The target is a putative methyltransferase from a viral metagenome.

Target sequence: MPVTFDRVNDFFQDRPFFSMVKGGIGVEVGVFKGYNAINILNHCKPDKLYLVDAYKVYDDGCDLKLVTPTGSIALAVIKQNDWDGVYLETQERLKDFSNVVFVRKDSVDAAMELPDNIDWVYIDGNHSRESVLKDIKAWYPKVKRGGLIGGHDITNPPVHNAVQEWIVENYDSAPIRRIYEDWWVIK

Starting minibinder: SIEAQLEYARSDLRFLELSIPFLKKLKKKNVDEEYKKEKIRDLIKSSKEQIEFLEEFIELLEEYLKQ

The two are predicted to dock like this:
Amino acid sequence: MPVTFDRVNDFFQDRPFFSMVKGGIGVEVGVFKGYNAINILNHCKPDKLYLVDAYKVYDDGCDLKLVTPTGSIALAVIKQNDWDGVYLETQERLKDFSNVVFVRKDSVDAAMELPDNIDWVYIDGNHSRESVLKDIKAWYPKVKRGGLIGGHDITNPPVHNAVQEWIVENYDSAPIRRIYEDWWVIK
Amino acid sequence: SIEAQLEYARSDLRFLELSIPFLKKLKKKNVDEEYKKEKIRDLIKSSKEQIEFLEEFIELLEEYLKQ
């Protein structure tokens, strides 16, 4: 039976992972301009939200595009000075939320520095197969038992392949859940 | 809405269509680990069953929208 979606609002329709989330300590990997972070803060009300993004020029092969209010931007063409500007703009956009912690580091390094009491992790950074797999492996141990780890863009082939490879390697993991472009596992 | 359900069903179908050839390739890479191969076989079987259901479901939704 296909999963039917209850239409609460555009955020939960586009990012159904977050219909499972209320309160707690959360991590978003891949932040960019912070539009998704604002939705998380407004609709999920986490006790603390870690926003992990290196805000650094992507190496070869990045094909990520981000839809903004003014259109679609290929992340691979963004220069380092522009990334610094995006970081500053995002901090300004989120300045009135007292429960936000920016972690401007590579995702794996950030995972090593954060405590292992996280209620949920949402992976939406570099979509290369290697990066997605590294992110899952780094963040899964940080999630509490009963917590959530998941991400976006599951029908993008590199993302799909990384998630499926991880599932096979972790045969004792809870079954993958999936609605629309979001996937998740309950630890 | 019917349009939203159709969009979601098409996303599910795309995921399953990606998964089967990937899982077959992954099974070959894990030839010496029987437990992993067994899990992969189960995923492939479930995926094929879901594809059949989704193809019929999508046709029904598309027919409904023509009315």
């Amino acid at each position: 039976m296909p999963v039917t979606f209850d239409r609460v609002n555009d955020f939960f329709q586009d990012r159904p992972f977050f219909s499972m989330v209320k309160g707690g300590i959360g991590v978003e990997v891949g932040v960019f301009k912070g539009y998704n972070a604002i939705n998380i803060l407004n609709h999920c009300k986490p006790d603390k939200l870690y926003l992990v993004d290196a805000y650094k020029v992507y190496d070869d092969g990045c094909d990520l595009k981000l839809v903004t209010p003014t259109g679609s931007i290929a992340l691979a063409v963004i220069k380092q000075n522009d990334w610094d500007g995006v970081y500053l703009e995002t901090q300004e956009r989120l300045k009135d939320f007292s429960n936000v912690v920016f972690v401007r580091k590579d995702s794996v390094d950030a995972a090593m520095e954060l405590p292992d009491n996280i209620d949920w992790v949402y992976i939406d950074g570099n979509h290369s197969r290697e990066s997605v797999l590294k992110d899952i492996k780094a963040w899964y141990p940080k999630v509490k038992r009963g917590g959530l780890i998941g991400g976006h863009d599951i029908t993008n082939p590199p993302v799909h392949n990384a998630v499926q490879e991880w599932i096979v390697e972790n045969y004792d993991s809870a079954p993958i859940r999936r609605i629309y472009e979001d996937w998740w596992v309950i630890k | 809405s019917i349009e939203a359900q159709l969009e979601y069903a098409r996303s599910d179908l795309r995921f399953l269509e990606l998964s089967i050839p990937f899982l077959k390739k992954l099974k070959k890479k894990n030839v010496d680990e029987e437990y992993k191969k067994e899990k992969i076989r189960d995923l492939i079987k479930s995926s094929k069953e879901q594809i059949e259901f989704l193809e019929e479901f999508i046709e029904l939704l598309e027919e409904y929208l023509k009315q």

Every structure and every effect on binding described here is computed, and none has been measured.

## Step 1: S19H

Problem: On the binder's first helix, S19 hydrogen-bonds through its backbone to target H160. What does S19H do?

Solution: It is predicted to be very harmful and is dropped. The binder cannot be placed reliably, perhaps because an imidazole ring needs more room than this site offers.

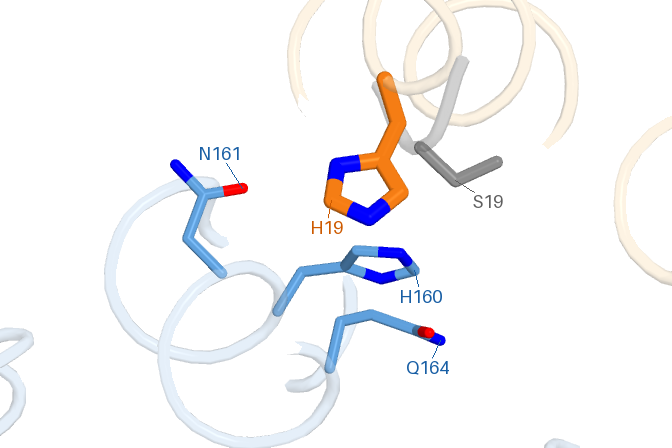
S19H near target H160, N161 and Q164, with the old side chain gray, the new one orange and target residues blue. These views use one predicted model apiece and draw its polar contacts as dashes; some don't hold up in repeat predictions, and the text doesn't count them.

## Step 2: Y8I and D12V

Problem: First-helix Y8 lies against target I179 and Y180 and hydrogen-bonds to the Q13 backbone. Binder D12 forms a salt bridge with target R178. How do Y8I and D12V fare?

Solution: The pair ranks far worse and is discarded. No dependable complex emerges. Both polar groups disappear, and either loss could be responsible.

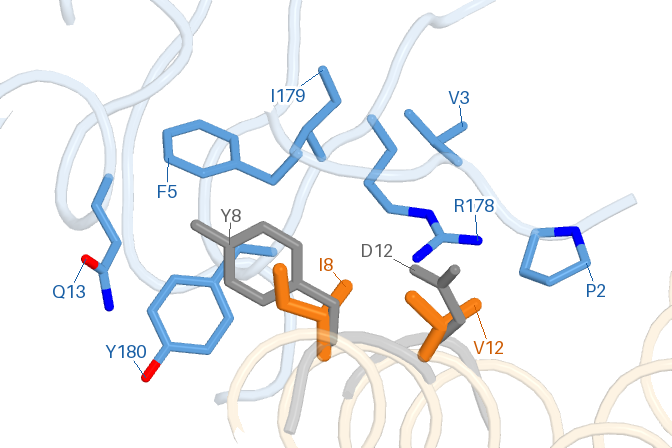
Y8I and D12V overlaid on the earlier pose, near target Q13, R178, I179 and Y180.

## Step 3: R14H, F15N and F22Q

Problem: Along the first helix, R14 touches target T155, F15 meets target I154, H160 and R178, and F22 covers target H160, N161, Q164 and E165. What follows from R14H, F15N and F22Q?

Solution: The calculation disfavors the set, so it is not kept. The binding geometry becomes uncertain. Smaller polar amides probably cover less surface than the phenyl rings, though no edit is isolated.

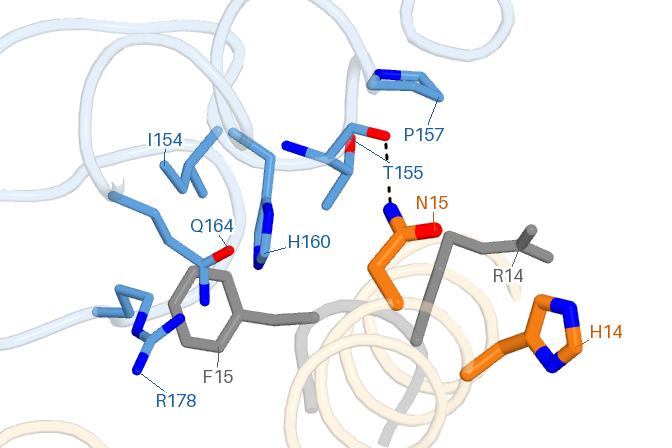
F15N and R14H near target I154, T155, H160 and R178.

## Step 4: L43M

Problem: L43, on the binder's second helix, has no consistent target contact. Does L43M matter?

Solution: It is predicted to improve binding and enters the working design. M43 reaches target I167 and V168, plausibly because its longer, flexible side chain extends to this nonpolar patch.

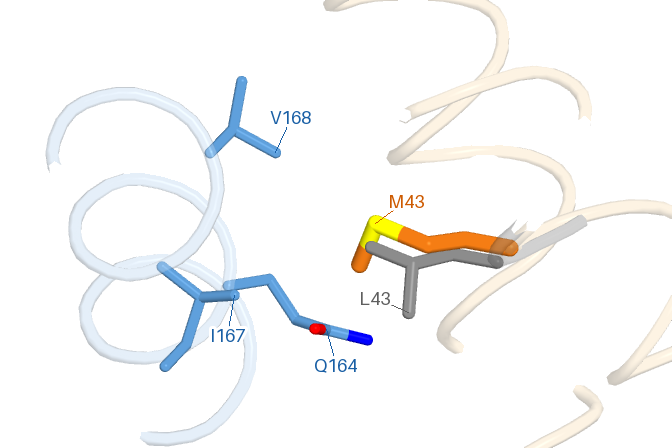
L43M near target Q164, I167 and V168.

## Step 5: D12E

Problem: Binder D12 pairs with the positive charge of target R178. What happens with D12E?

Solution: The variant ranks worse, and D12 stays. E12 only grazes the arginine. Since the charge is unchanged, the extra methylene probably misaligns the salt bridge.

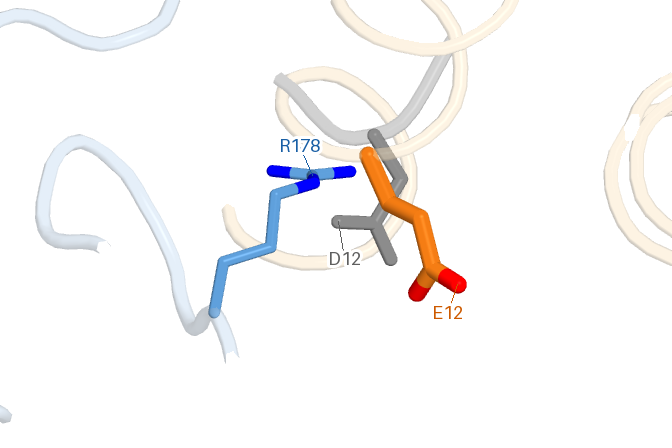
D12E beside target R178.

## Step 6: D12W, S19T and L26F

Problem: On the first helix, D12 pairs with target R178, S19 hydrogen-bonds to target H160 and Q164, and L26 rests on target V168. How do D12W, S19T and L26F fare?

Solution: Together they are predicted to be strongly deleterious, and none is retained. The binder's position is unresolved. The missing acid or crowding by larger side chains could explain it.

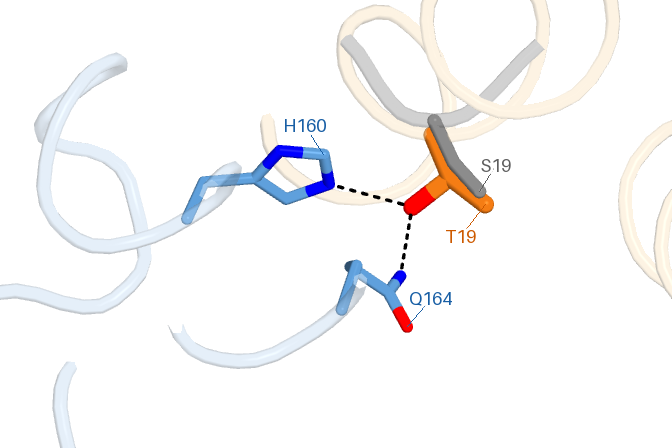
S19T near target H160 and Q164.

## Step 7: L18E, S19V and F22L

Problem: First-helix L18 contacts target T155 and H160, S19 bonds to target H160 and Q164, and F22 covers target H160, N161 and Q164. What do L18E, S19V and F22L do?

Solution: They rank far worse and are set aside. No reliable arrangement is found. All three change the surroundings of target H160, suggesting that this region tolerates little remodelling.

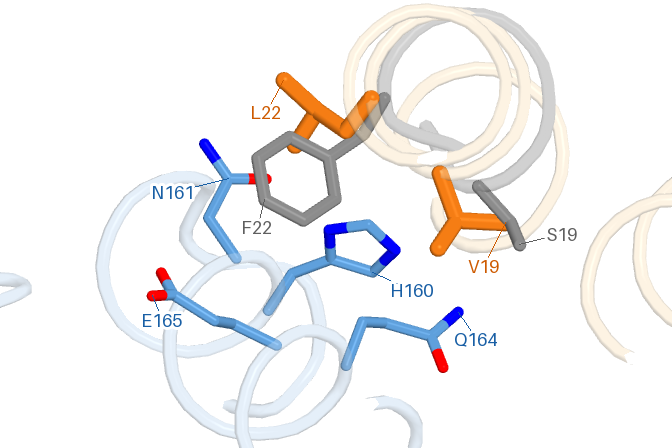
F22L and S19V overlaid on the earlier pose, near target H160, N161, Q164 and E165.

## Step 8: K36N

Problem: Second-helix K36 only brushes target V168 and E169. What is the effect of K36N?

Solution: It is predicted to impair binding severely, so K36 remains. The complex becomes uncertain. Lysine may offer attraction to the nearby acid, but such light contacts do not explain so large an effect.

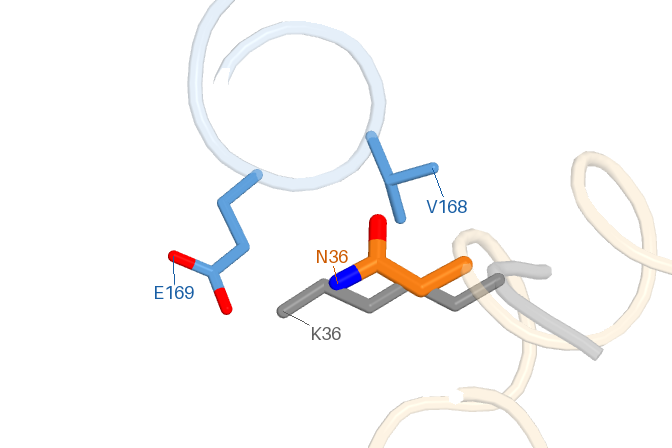
K36N near target V168 and E169.

## Step 9: F15M

Problem: Binder F15 sits against target I154, H160 and R178. How does F15M compare?

Solution: The calculation strongly disfavors it, and F15 stays. The variant has no trustworthy placement. Methionine is also nonpolar, so the ring's flat, rigid shape probably matters.

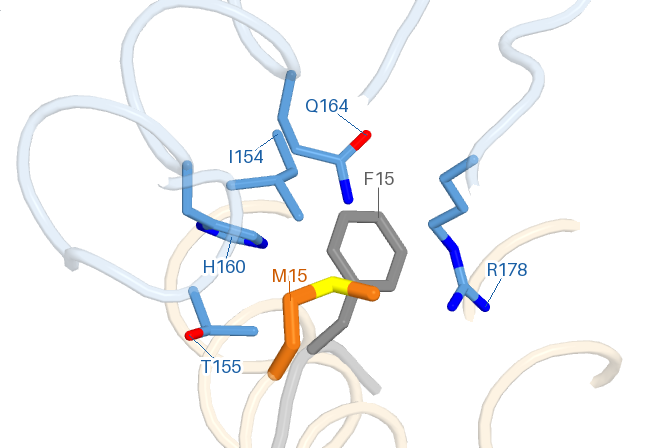
F15M overlaid on the earlier pose, near target I154, H160 and R178.

## Step 10: N30D

Problem: N30 lies in a binder loop without a regular target partner. What does N30D do?

Solution: It is predicted to be harmful and is dropped. D30 makes marginal contact with target E169, and the two negative charges may repel.

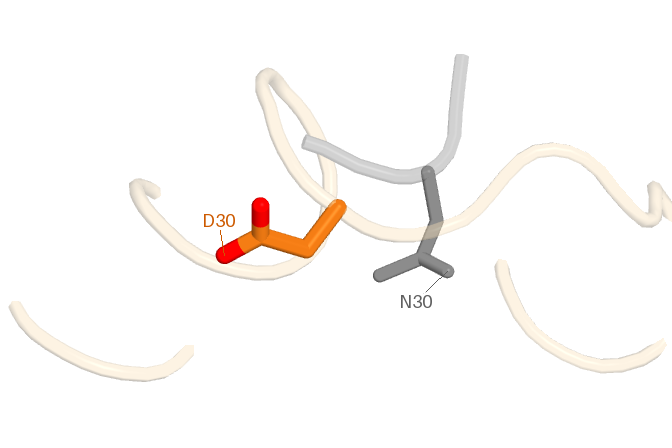
N30D with the old binder overlaid on the new pose and no target residue near enough to draw.

## Step 11: K39W and I40F

Problem: Second-helix K39 touches target I167 and V168 and hydrogen-bonds to the I167 backbone. Binder I40 also meets target V168. How do K39W and I40F fare?

Solution: The pair ranks far worse, leaving the working design unchanged. No clear binding mode emerges. The bulky rings may crowd the patch, or the lysine's hydrogen bond may be missed.

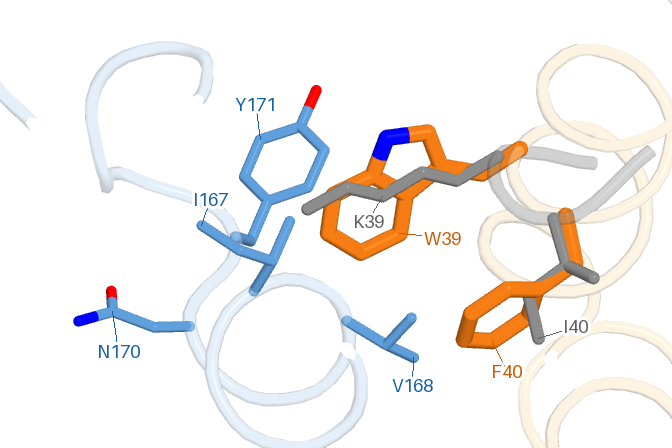
K39W and I40F overlaid on the earlier pose, near target I167, V168, N170 and Y171.

## Step 12: E7I

Problem: First-helix E7 lies against target Y180 and hydrogen-bonds to it. What follows from E7I?

Solution: The edit is predicted to be beneficial and is carried forward. I7 gives up the hydrogen bond but touches target V3, T4, F5 and Y180, while binder Y8 gains contact with target F5. Removing an acid from these largely nonpolar surroundings may account for the gain.

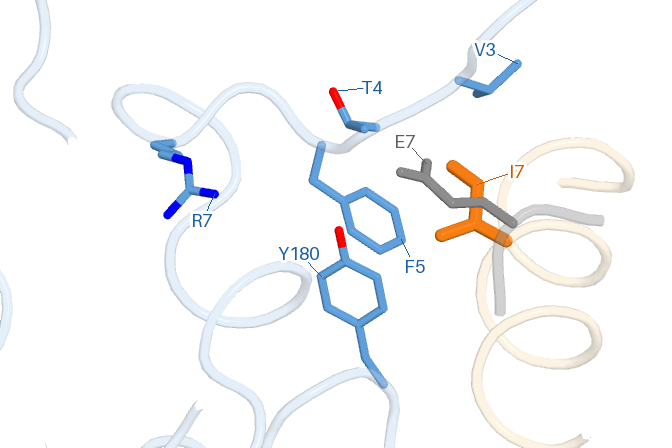
E7I near target V3, T4, F5 and Y180.

## Step 13: L16H and E52K

Problem: First-helix L16 just skims target R178, and second-helix E52 has no lasting target contact. What do L16H and E52K do?

Solution: The calculation favors the pair, and both join the working design. H16 hydrogen-bonds to target R178, while K52 finds no steady partner. The new bond is a plausible cause, but the charge reversal could also contribute.

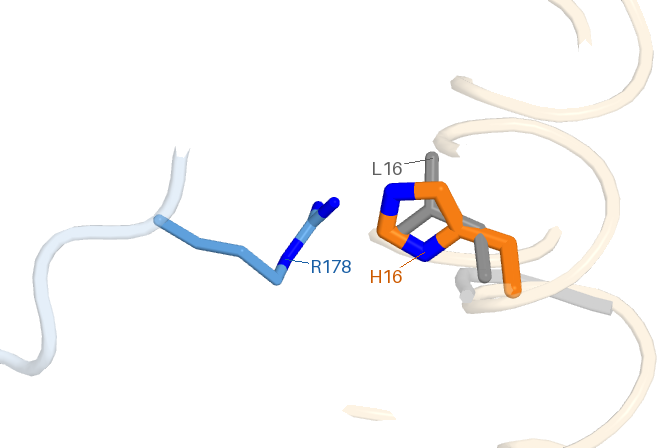
L16H beside target R178.

## Step 14: S11T and D12K

Problem: First-helix S11 touches target Y180 and hydrogen-bonds to its backbone and to target E181. Binder D12 pairs with target R178. How do S11T and D12K fare?

Solution: They are predicted to be very harmful, and neither is kept. The binder's placement becomes doubtful. Lysine likely repels the arginine, and threonine's extra methyl may disturb the hydrogen bonds.

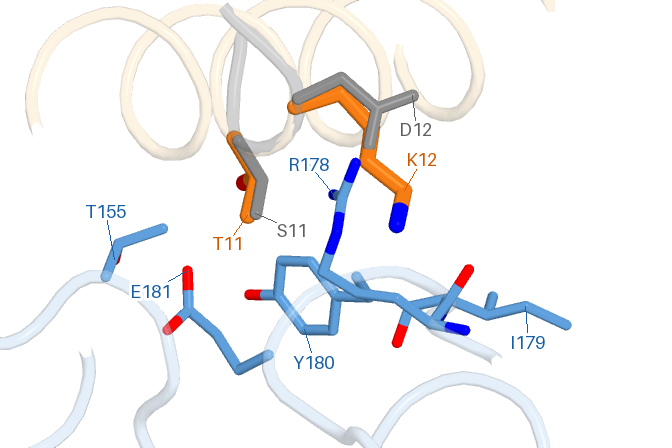
S11T and D12K overlaid on the earlier pose, near target R178, Y180 and E181.

## Step 15: I7Y

Problem: In the working design, I7 contacts target F5 and Y180. What happens with I7Y?

Solution: It ranks worse, so I7 stays. Y7 keeps both partners and adds a hydrogen bond to target Y180. The contacts do not explain the decline, though a rigid ring may fit awkwardly.

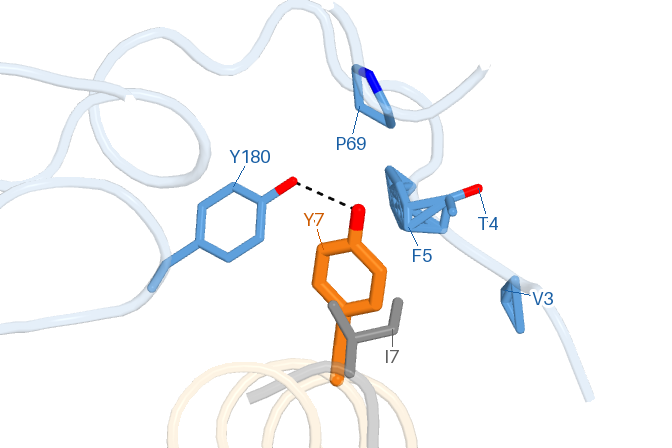
I7Y near target V3, T4, F5 and Y180.

## Step 16: A4I, I20V and Y35K

Problem: First-helix A4 and I20 lack consistent target contacts, while second-helix Y35 leans on target Y171. What do A4I, I20V and Y35K do?

Solution: The set is predicted to be helpful, and all three are adopted. I4 reaches target Q13 and binder I7 gains target V8, while V20 and K35 have no steady partners. Added packing near the binder's N-terminus may outweigh the lost contact, but no single edit can be credited.

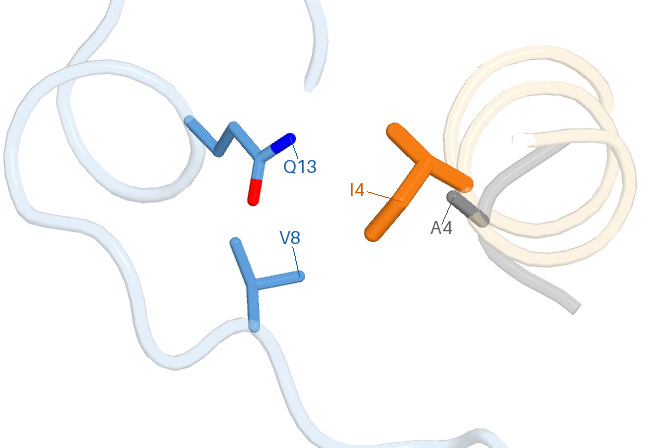
A4I near target V8 and Q13.

## Step 17: I4S and F22K

Problem: Binder I4 touches target Q13, and binder F22 covers target H160, N161 and Q164. How do I4S and F22K fare?

Solution: They are predicted to impair binding greatly and are discarded. S4 loses its contact. K22 touches target H160 and N161 and forms a salt bridge with target E165, which binder L26 now also meets. However, binder I7 loses target V8, and binder F15 loses target Q164. The new charge pair apparently cannot offset the lost packing.

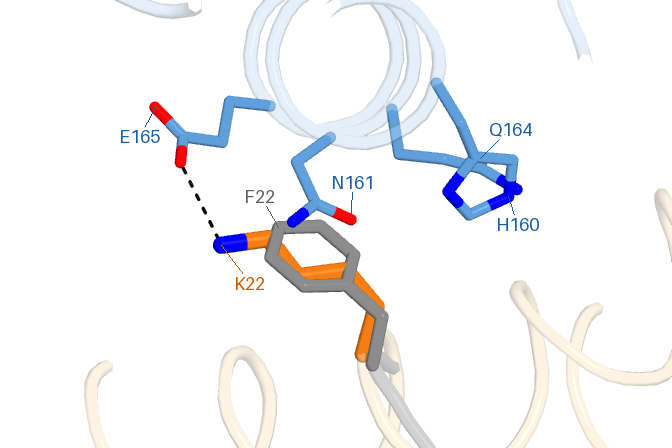
F22K near target H160, N161, Q164 and E165.

## Step 18: I7R

Problem: Binder I7 now rests against target D6, V8 and Y180. What is the effect of I7R?

Solution: It is predicted to be roughly neutral, and the working design keeps I7. The arginine contacts only target Y180. Its flexible hydrocarbon stem may stand in for isoleucine there, suggesting that the other contacts are dispensable.

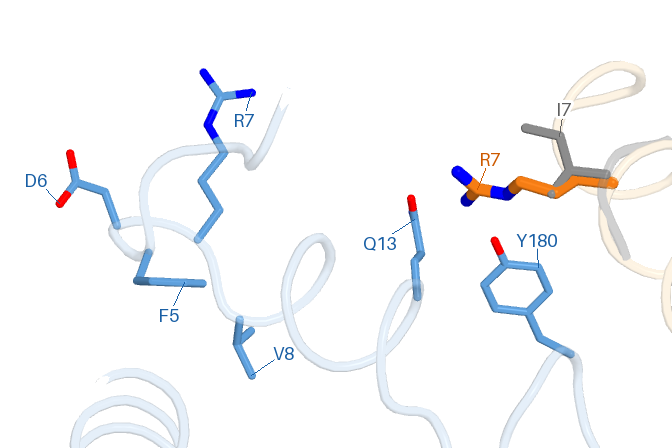
I7R near target D6, V8 and Y180.

## The final design

The best design overall carries A4I, E7I, L16H, I20V, Y35K, L43M and E52K, and it ranks far better than the start in the calculation.

Final sequence: SIEIQLIYARSDLRFHELSVPFLKKLKKKNVDEEKKKEKIRDMIKSSKEQIKFLEEFIELLEEYLKQ

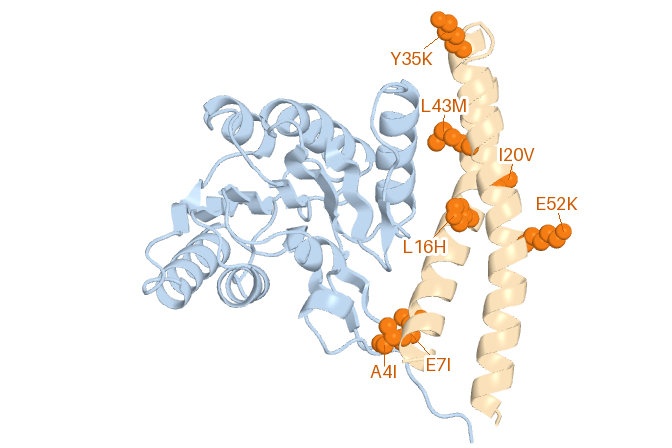
The final complex, with the target pale blue, the binder pale orange and side chains that differ from the start as orange spheres.

## What the predictions favor

In the confidently modelled final interface, the binder's first helix makes most of the contacts. Around target H160, the predictions favor aromatic F15 and F22, nonpolar L18 and small S19. Single edits support this at positions 15 and 19, while the evidence at 18 and 22 comes from combinations.

Along target R178 to E181, they favor precise polar pairing. Binder D12, a short acid, and H16 engage target R178, while binder S11 and R14 engage target E181. Binder Y8 spans target Q13, I179 and Y180, and binder I4 adds contact with Q13. At position 7, isoleucine or arginine is preferred to glutamate or tyrosine.

On the second helix, the favored residues are nonpolar I40 and M43 and the long lysines K36 and K39, which join binder L26 around target V168. K39 also hydrogen-bonds to the target backbone.

The predictions argue against enlarging binder S19, replacing D12 or K36, removing the rings at 15 and 22, putting an acid at 30, or adding aromatic bulk at 39 and 40 together. An extra hydrogen bond or salt bridge does not by itself ensure better predicted binding.